Q: The target is a fimbrial protein from Enterobacterales: MMKTVLKATLITALITGPVLAADGNGKVQLSDLHFATAANGLQQIEGTGTNVSGGPVKTVIVKFNLLQNGAVIGNTAAMAENLEPGQQWKLQAPYDSITNKPDSFKVTELTVFNN

The starting design is a 66-residue minibinder: QEFFAAFLRSLDGGKRRTFRIALSIFIELVDAASSSSSDGDDDEFLLLARLLYRRIKRFRESARKD

How does it sit?

A: Its second and third helices lie across the target's strands and neighbouring loops. Nonpolar side chains cover the target's Leu42, Met79 and Pro94, while charged ones pair with its Lys63, Glu81 and Asp96. All structures and outcomes here are computed by a predictive model, with no experimental check.

Q: The first round makes p.Val30Ala in the binder's second helix, where valine touches the target's Ile61 and Lys63. What happens?

A: The mutation is predicted to be harmless, with no gain, so the start remains the working design. Alanine loses Lys63 but still reaches Ile61, which may be enough.

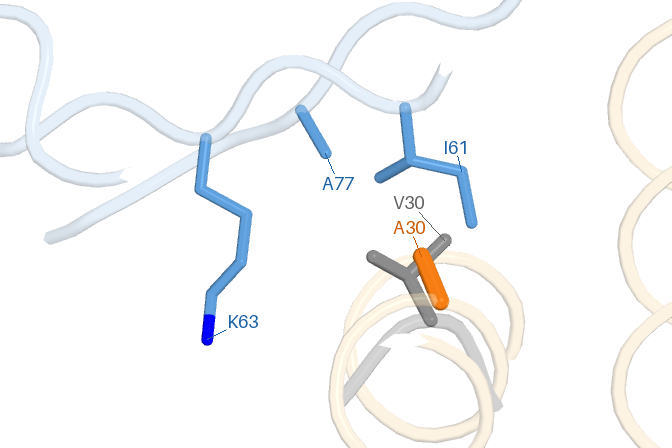
The site of p.Val30Ala, with the old side chain gray, the new one orange and the target's Ile61, Lys63 and Ala77 blue. Each close-up shows one of several predicted models, with close polar atoms joined by dashes; some don't hold up in repeat predictions, and the text doesn't count them.

Q: Next is p.Arg60Ile, in the third helix. Arginine lies against the target's Ala38, Gln92 and Pro94, hydrogen-bonds to Gln44 and Gln92, and pairs its backbone with Asn40.

A: This is predicted to be helpful and enters the working design. Isoleucine keeps the packing against Gln92 and Pro94, and backbone bonds now reach both Ala39 and Asn40. A compact nonpolar side chain probably lets the backbone settle against that target loop.

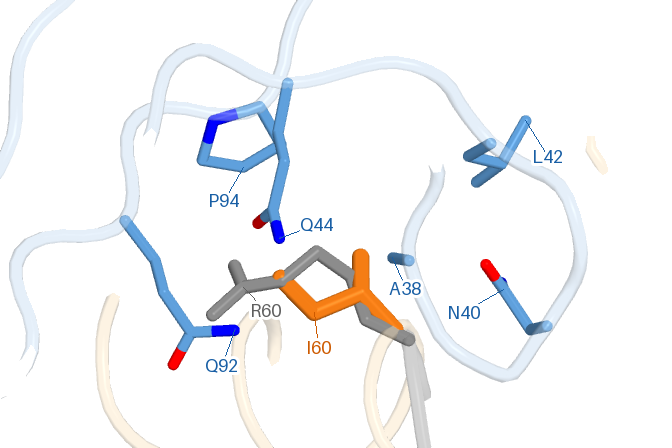
Mutation p.Arg60Ile near the target's Asn40, Gln92 and Pro94.

Q: What about p.Arg16Tyr/p.Arg20Asn/p.Arg50Phe? In that order, the arginines touch the target's Leu42, form a salt bridge with Asp96, and contact Thr59, Met79 and Glu81.

A: Together they are predicted to be harmless, and the working design stays. Tyr16 and Asn20 hydrogen-bond to the target's Asp96, while Phe50 covers its Met79 and Glu81. These contacts may offset lost salt bridges to Asp96 and Glu81.

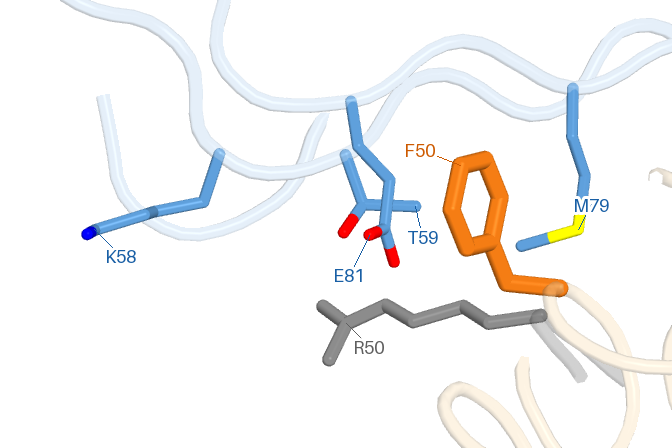
Mutation p.Arg50Phe beside the target's Thr59, Met79 and Glu81.

Q: And p.Ser62Ile, in a binder loop whose backbone bonds to the target's Asn40?

A: It is predicted to be harmless but is not kept. Isoleucine makes no lasting target contact, so that backbone bond seems dispensable.

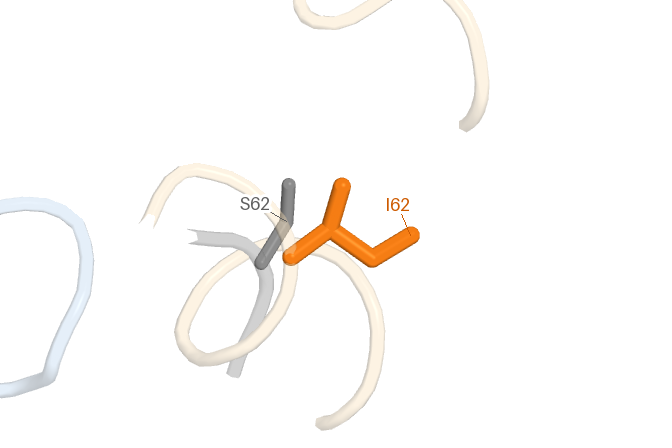
Mutation p.Ser62Ile, with no target residue near enough to draw.

Q: Now p.Phe19Leu/p.Arg20Glu/p.Ile60Lys. Phe19 touches the target's Leu42 and Pro94, Arg20 pairs with its Asp96, and Ile60 sits by its Asn40 and Pro94.

A: The set is predicted to be severely harmful and is dropped. No reliable binding arrangement emerges. Glutamate could repel Asp96, leucine offers less surface, and lysine puts a charge on a nonpolar contact, but their effects cannot be separated.

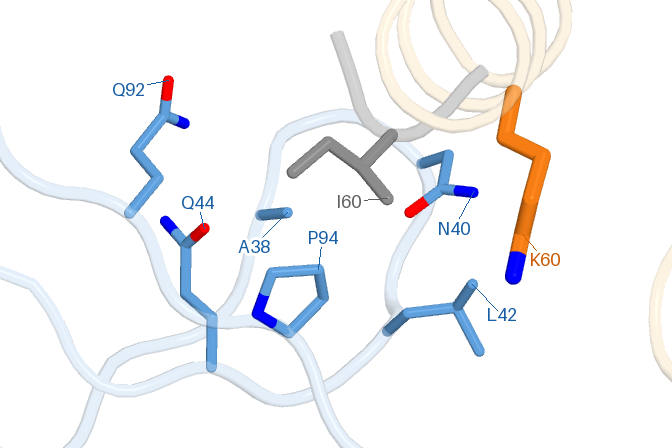
Mutation p.Ile60Lys, laid onto the earlier design's pose, near the target's Asn40, Gln92 and Pro94.

Q: How does p.Ile27Met/p.Asp42Lys/p.Arg50Ser fare? Ile27 touches the target's Asn75 and Thr76, the binder's Asp42 has no lasting partner, and Arg50 contacts the target's Thr59, Met79 and Glu81.

A: The combination is predicted to be helpful, and all three carry forward. On the target, Met27 meets Thr76 and Ala77, Lys42 reaches Phe113, and Ser50 touches Met79 and hydrogen-bonds to Glu81. The binder's Ala49 also meets Met79, and Ile56 meets Pro94. The helices may seat more closely, though no single mutation can take the credit.

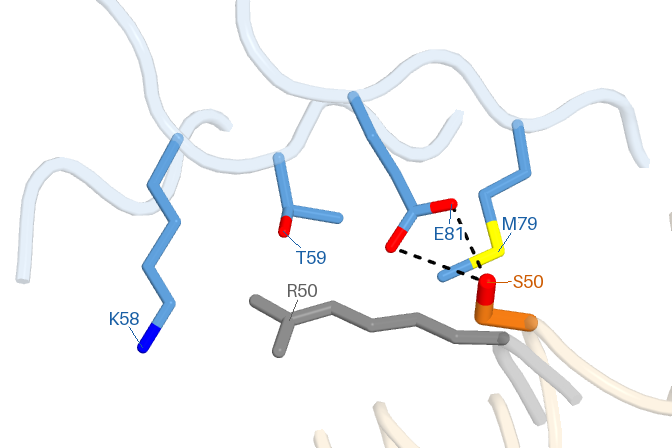
Mutation p.Arg50Ser beside the target's Thr59, Met79 and Glu81.

Q: Then comes p.Ser50Phe/p.Ile56Tyr/p.Phe59His, all in the third helix. Ser50 contacts the target's Met79 and Glu81, Ile56 touches its Pro94, and Phe59's backbone bonds to its Asn40.

A: These are predicted to be very harmful and are discarded. Phe50 keeps both neighbours and Tyr56 adds a bond to the target's Gln44, but His59 only grazes Asn40, and Ile60 loses both backbone bonds. Phe50 was tolerated in an earlier combination, so disruption at the helix end is the likelier cause.

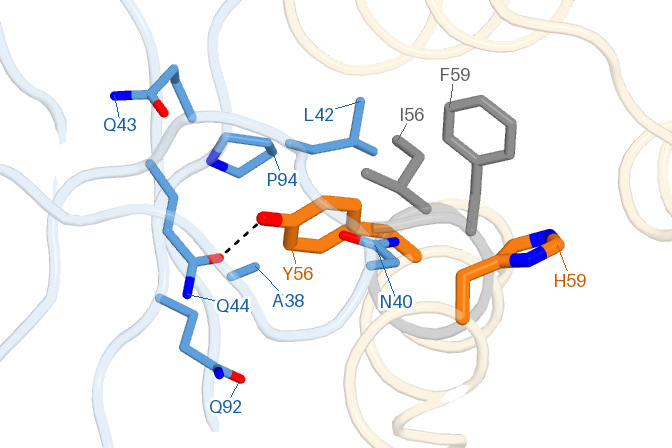
Mutations p.Ile56Tyr/p.Phe59His near the target's Asn40, Gln44 and Pro94.

Q: The binder's Phe19 now rests on the target's Leu42 and Tyr95. What does p.Phe19Tyr do?

A: It is predicted to be harmless, without displacing the working design. The ring still covers Leu42, and the new hydrogen bond to Tyr95's backbone may just repay the cost of taking a hydroxyl out of water.

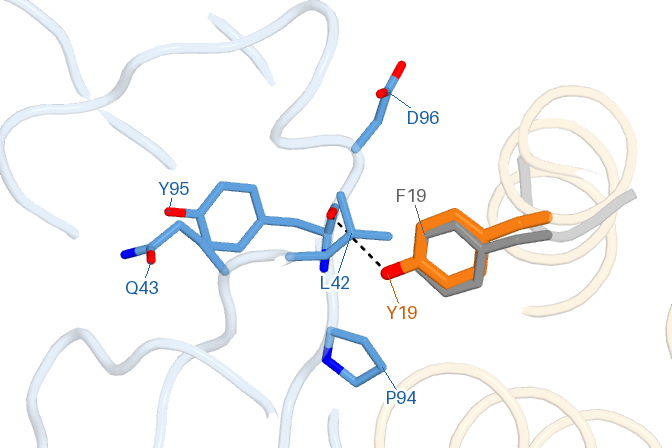
Mutation p.Phe19Tyr among the target's Leu42, Tyr95 and Asp96.

Q: And p.Phe19Val, replacing that same ring on Leu42 and Tyr95?

A: That is predicted to be harmful, so phenylalanine stays. Valine loses Tyr95 and scarcely reaches Leu42. The binder's Arg16 and Phe59 now touch Leu42, but apparently cannot stand in for a large ring.

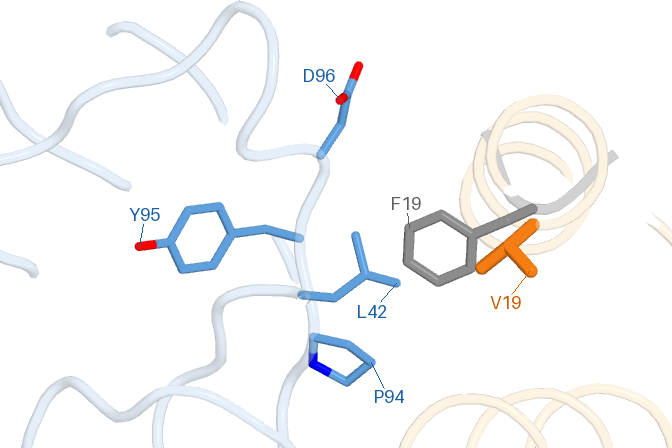
Mutation p.Phe19Val near the target's Leu42, Pro94 and Tyr95.

Q: What of p.Phe19Val/p.Asp43Leu/p.Tyr53Gln? Besides Phe19's contacts, Asp43 grazes the target's Lys58 and Asn115, while Tyr53 covers its Ala78 and Met79 and bonds to Gln92's backbone.

A: The trio is predicted to be strongly harmful and is rejected. It yields no dependable placement. The damage exceeds that of Val19 alone, plausibly because a second aromatic contact disappears, though Leu43 could contribute.

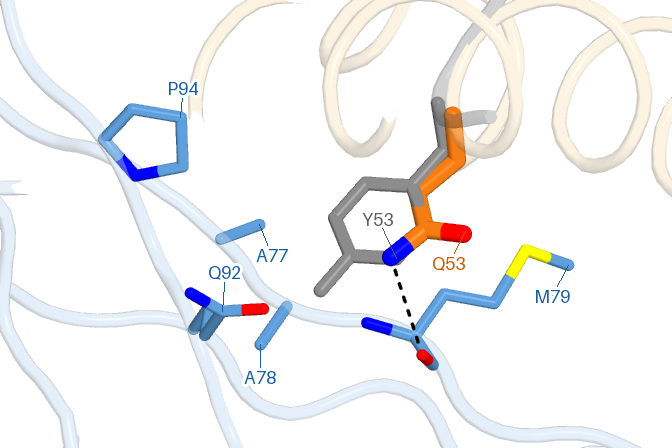
Mutation p.Tyr53Gln near the target's Ala78, Met79 and Gln92.

Q: The third helix's Lys57 only brushes the target's Gln92. How does p.Lys57Leu turn out?

A: Predicted to be harmless, it is not adopted. Leucine packs against the target's Gln92 and Pro94, and the contacts do not explain why this brings no gain.

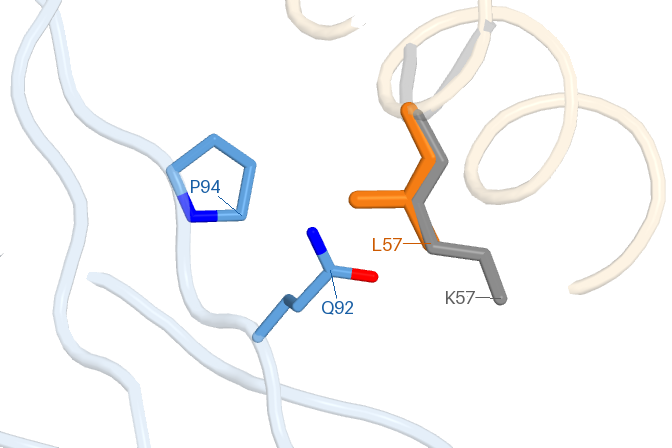
Mutation p.Lys57Leu beside the target's Gln92 and Pro94.

Q: In the second helix, Ser34 just reaches the target's Lys63 and Glu109. What about p.Ser34Ile?

A: The mutation is predicted to be helpful and joins the working design. Isoleucine lies against the target's Glu109 and Thr111. Even polar residues have carbon surfaces to cover, and the larger side chain probably extends the interface over them.

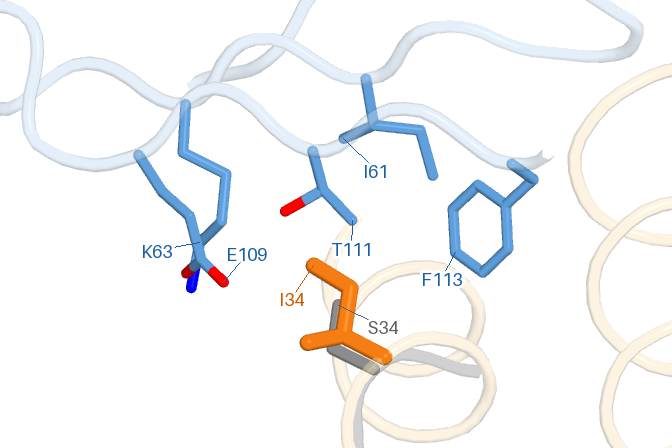
Mutation p.Ser34Ile near the target's Lys63, Glu109 and Thr111.

Q: Next, p.Ile56Leu, where isoleucine rests on the target's Pro94?

A: This swap is predicted to be harmless and is left out. Leucine's contact with Pro94 is faint, but Phe59 meets the target's Leu42 and Ile60 its Gln44, perhaps compensating.

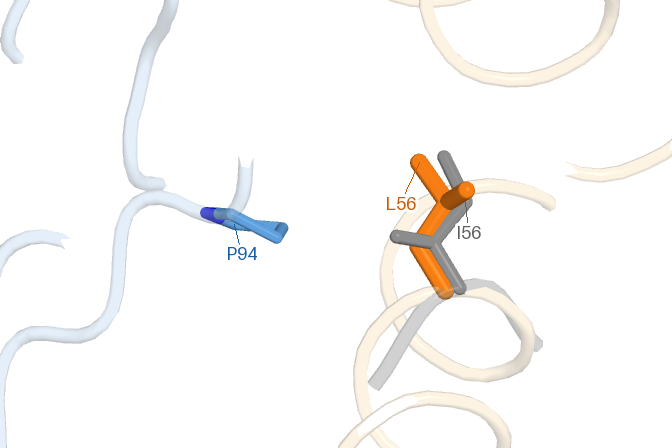
Mutation p.Ile56Leu beside the target's Pro94.

Q: The second helix's Leu23 nestles against the target's Pro94, Tyr95 and Asp96. What follows from p.Leu23Tyr?

A: It is predicted to be harmful, and leucine remains. Tyrosine hydrogen-bonds to the target's Thr76 and the backbones of Ala77 and Pro94, but leaves Tyr95 and Asp96. The binder's Arg16 also loses its contacts with the target's Asp96, Ile98 and Thr99. The bulkier ring may ease the helix away from this loop.

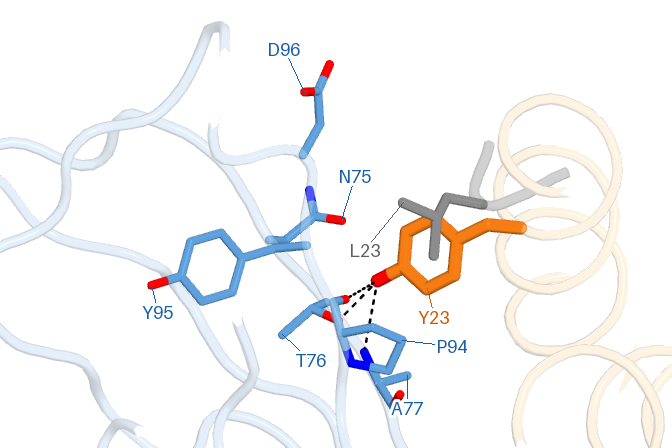
Mutation p.Leu23Tyr among the target's Thr76, Ala77, Pro94 and Asp96.

Q: And p.Phe26Tyr, one turn along, where the ring covers the target's Ala77 and Met79?

A: It is predicted to be harmless, and the working design is unchanged. Tyrosine keeps Ala77 and bonds to its backbone but loses Met79, seemingly an even trade.

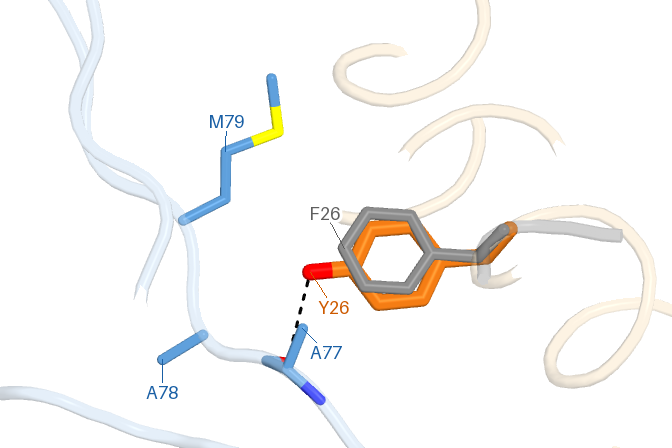
Mutation p.Phe26Tyr near the target's Ala77, Ala78 and Met79.

Q: The third helix's Asp43 now forms a salt bridge with the target's Lys58. What does p.Asp43Ser do?

A: This too is predicted to be harmless and is not kept. Serine has no lasting partner, and Arg16 loses its bonds to the target's Asp96 and Thr99. Such charge pairs may add little because water competes for them.

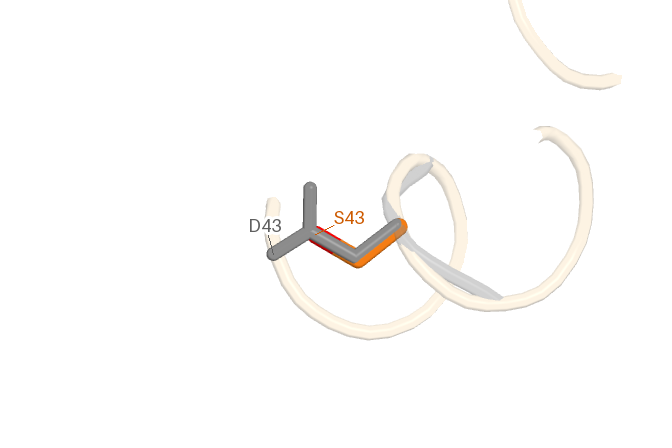
Mutation p.Asp43Ser, with the old binder laid onto the new pose and no target residue near enough to draw.

Q: What about p.Phe19Tyr on the current working design, where phenylalanine still touches the target's Leu42 and Tyr95?

A: Again it is predicted to be harmless, and phenylalanine stays. Tyrosine covers Leu42 and bonds to Tyr95's backbone, while Arg16 loses its bonds to the target's Asp96 and Thr99. The ring seems to matter more than the hydroxyl.

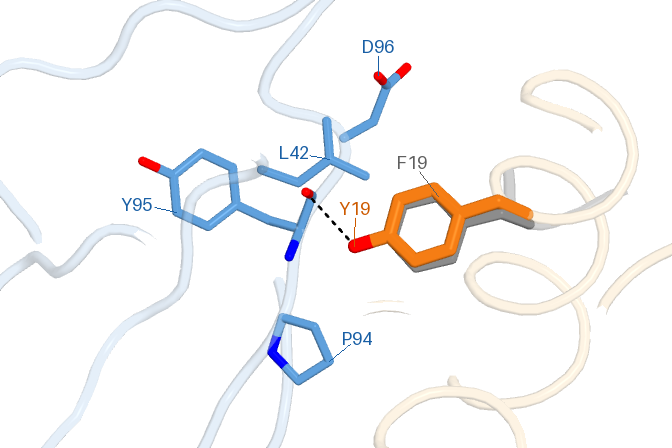
Mutation p.Phe19Tyr beside the target's Leu42, Pro94 and Tyr95.

Q: Which design comes out best?

A: The one carrying p.Ile27Met/p.Ser34Ile/p.Asp42Lys/p.Arg50Ser/p.Arg60Ile. It is predicted to be far better than the start, with a confidently modelled interface.

Its sequence is: QEFFAAFLRSLDGGKRRTFRIALSIFMELVDAAISSSSDGDKDEFLLLASLLYRRIKRFIESARKD

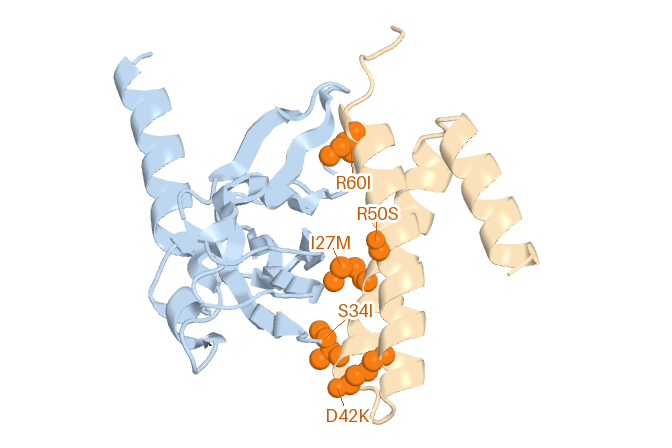
The final complex, with the target pale blue, the binder pale orange and side chains that differ from the start as orange spheres.

Q: What does this target want from a binder?

A: The predictions favor nonpolar coverage along both helices. That means an aromatic ring at binder position 19 against the target's Leu42 and Tyr95, leucine at 23 against its Pro94 loop, and rings at 26 and probably 53 over its Ala77 to Met79 stretch. Isoleucine suits position 34, over the target's Glu109 and Thr111, and position 60, where the binder's backbone pairs with the target's Ala39 and Asn40. Met27, Lys42 and Ser50 are favored only as a group.

Binder positions 30, 43, 57 and 62 tolerate the single mutations tried, and extra hydrogen bonds alone bring no predicted gain. The predictions argue against shrinking position 19 or putting tyrosine at 23. Less certainly, since the evidence comes from combinations, they disfavor a negative charge facing the target's Asp96 and anything that breaks the backbone pairing at position 60.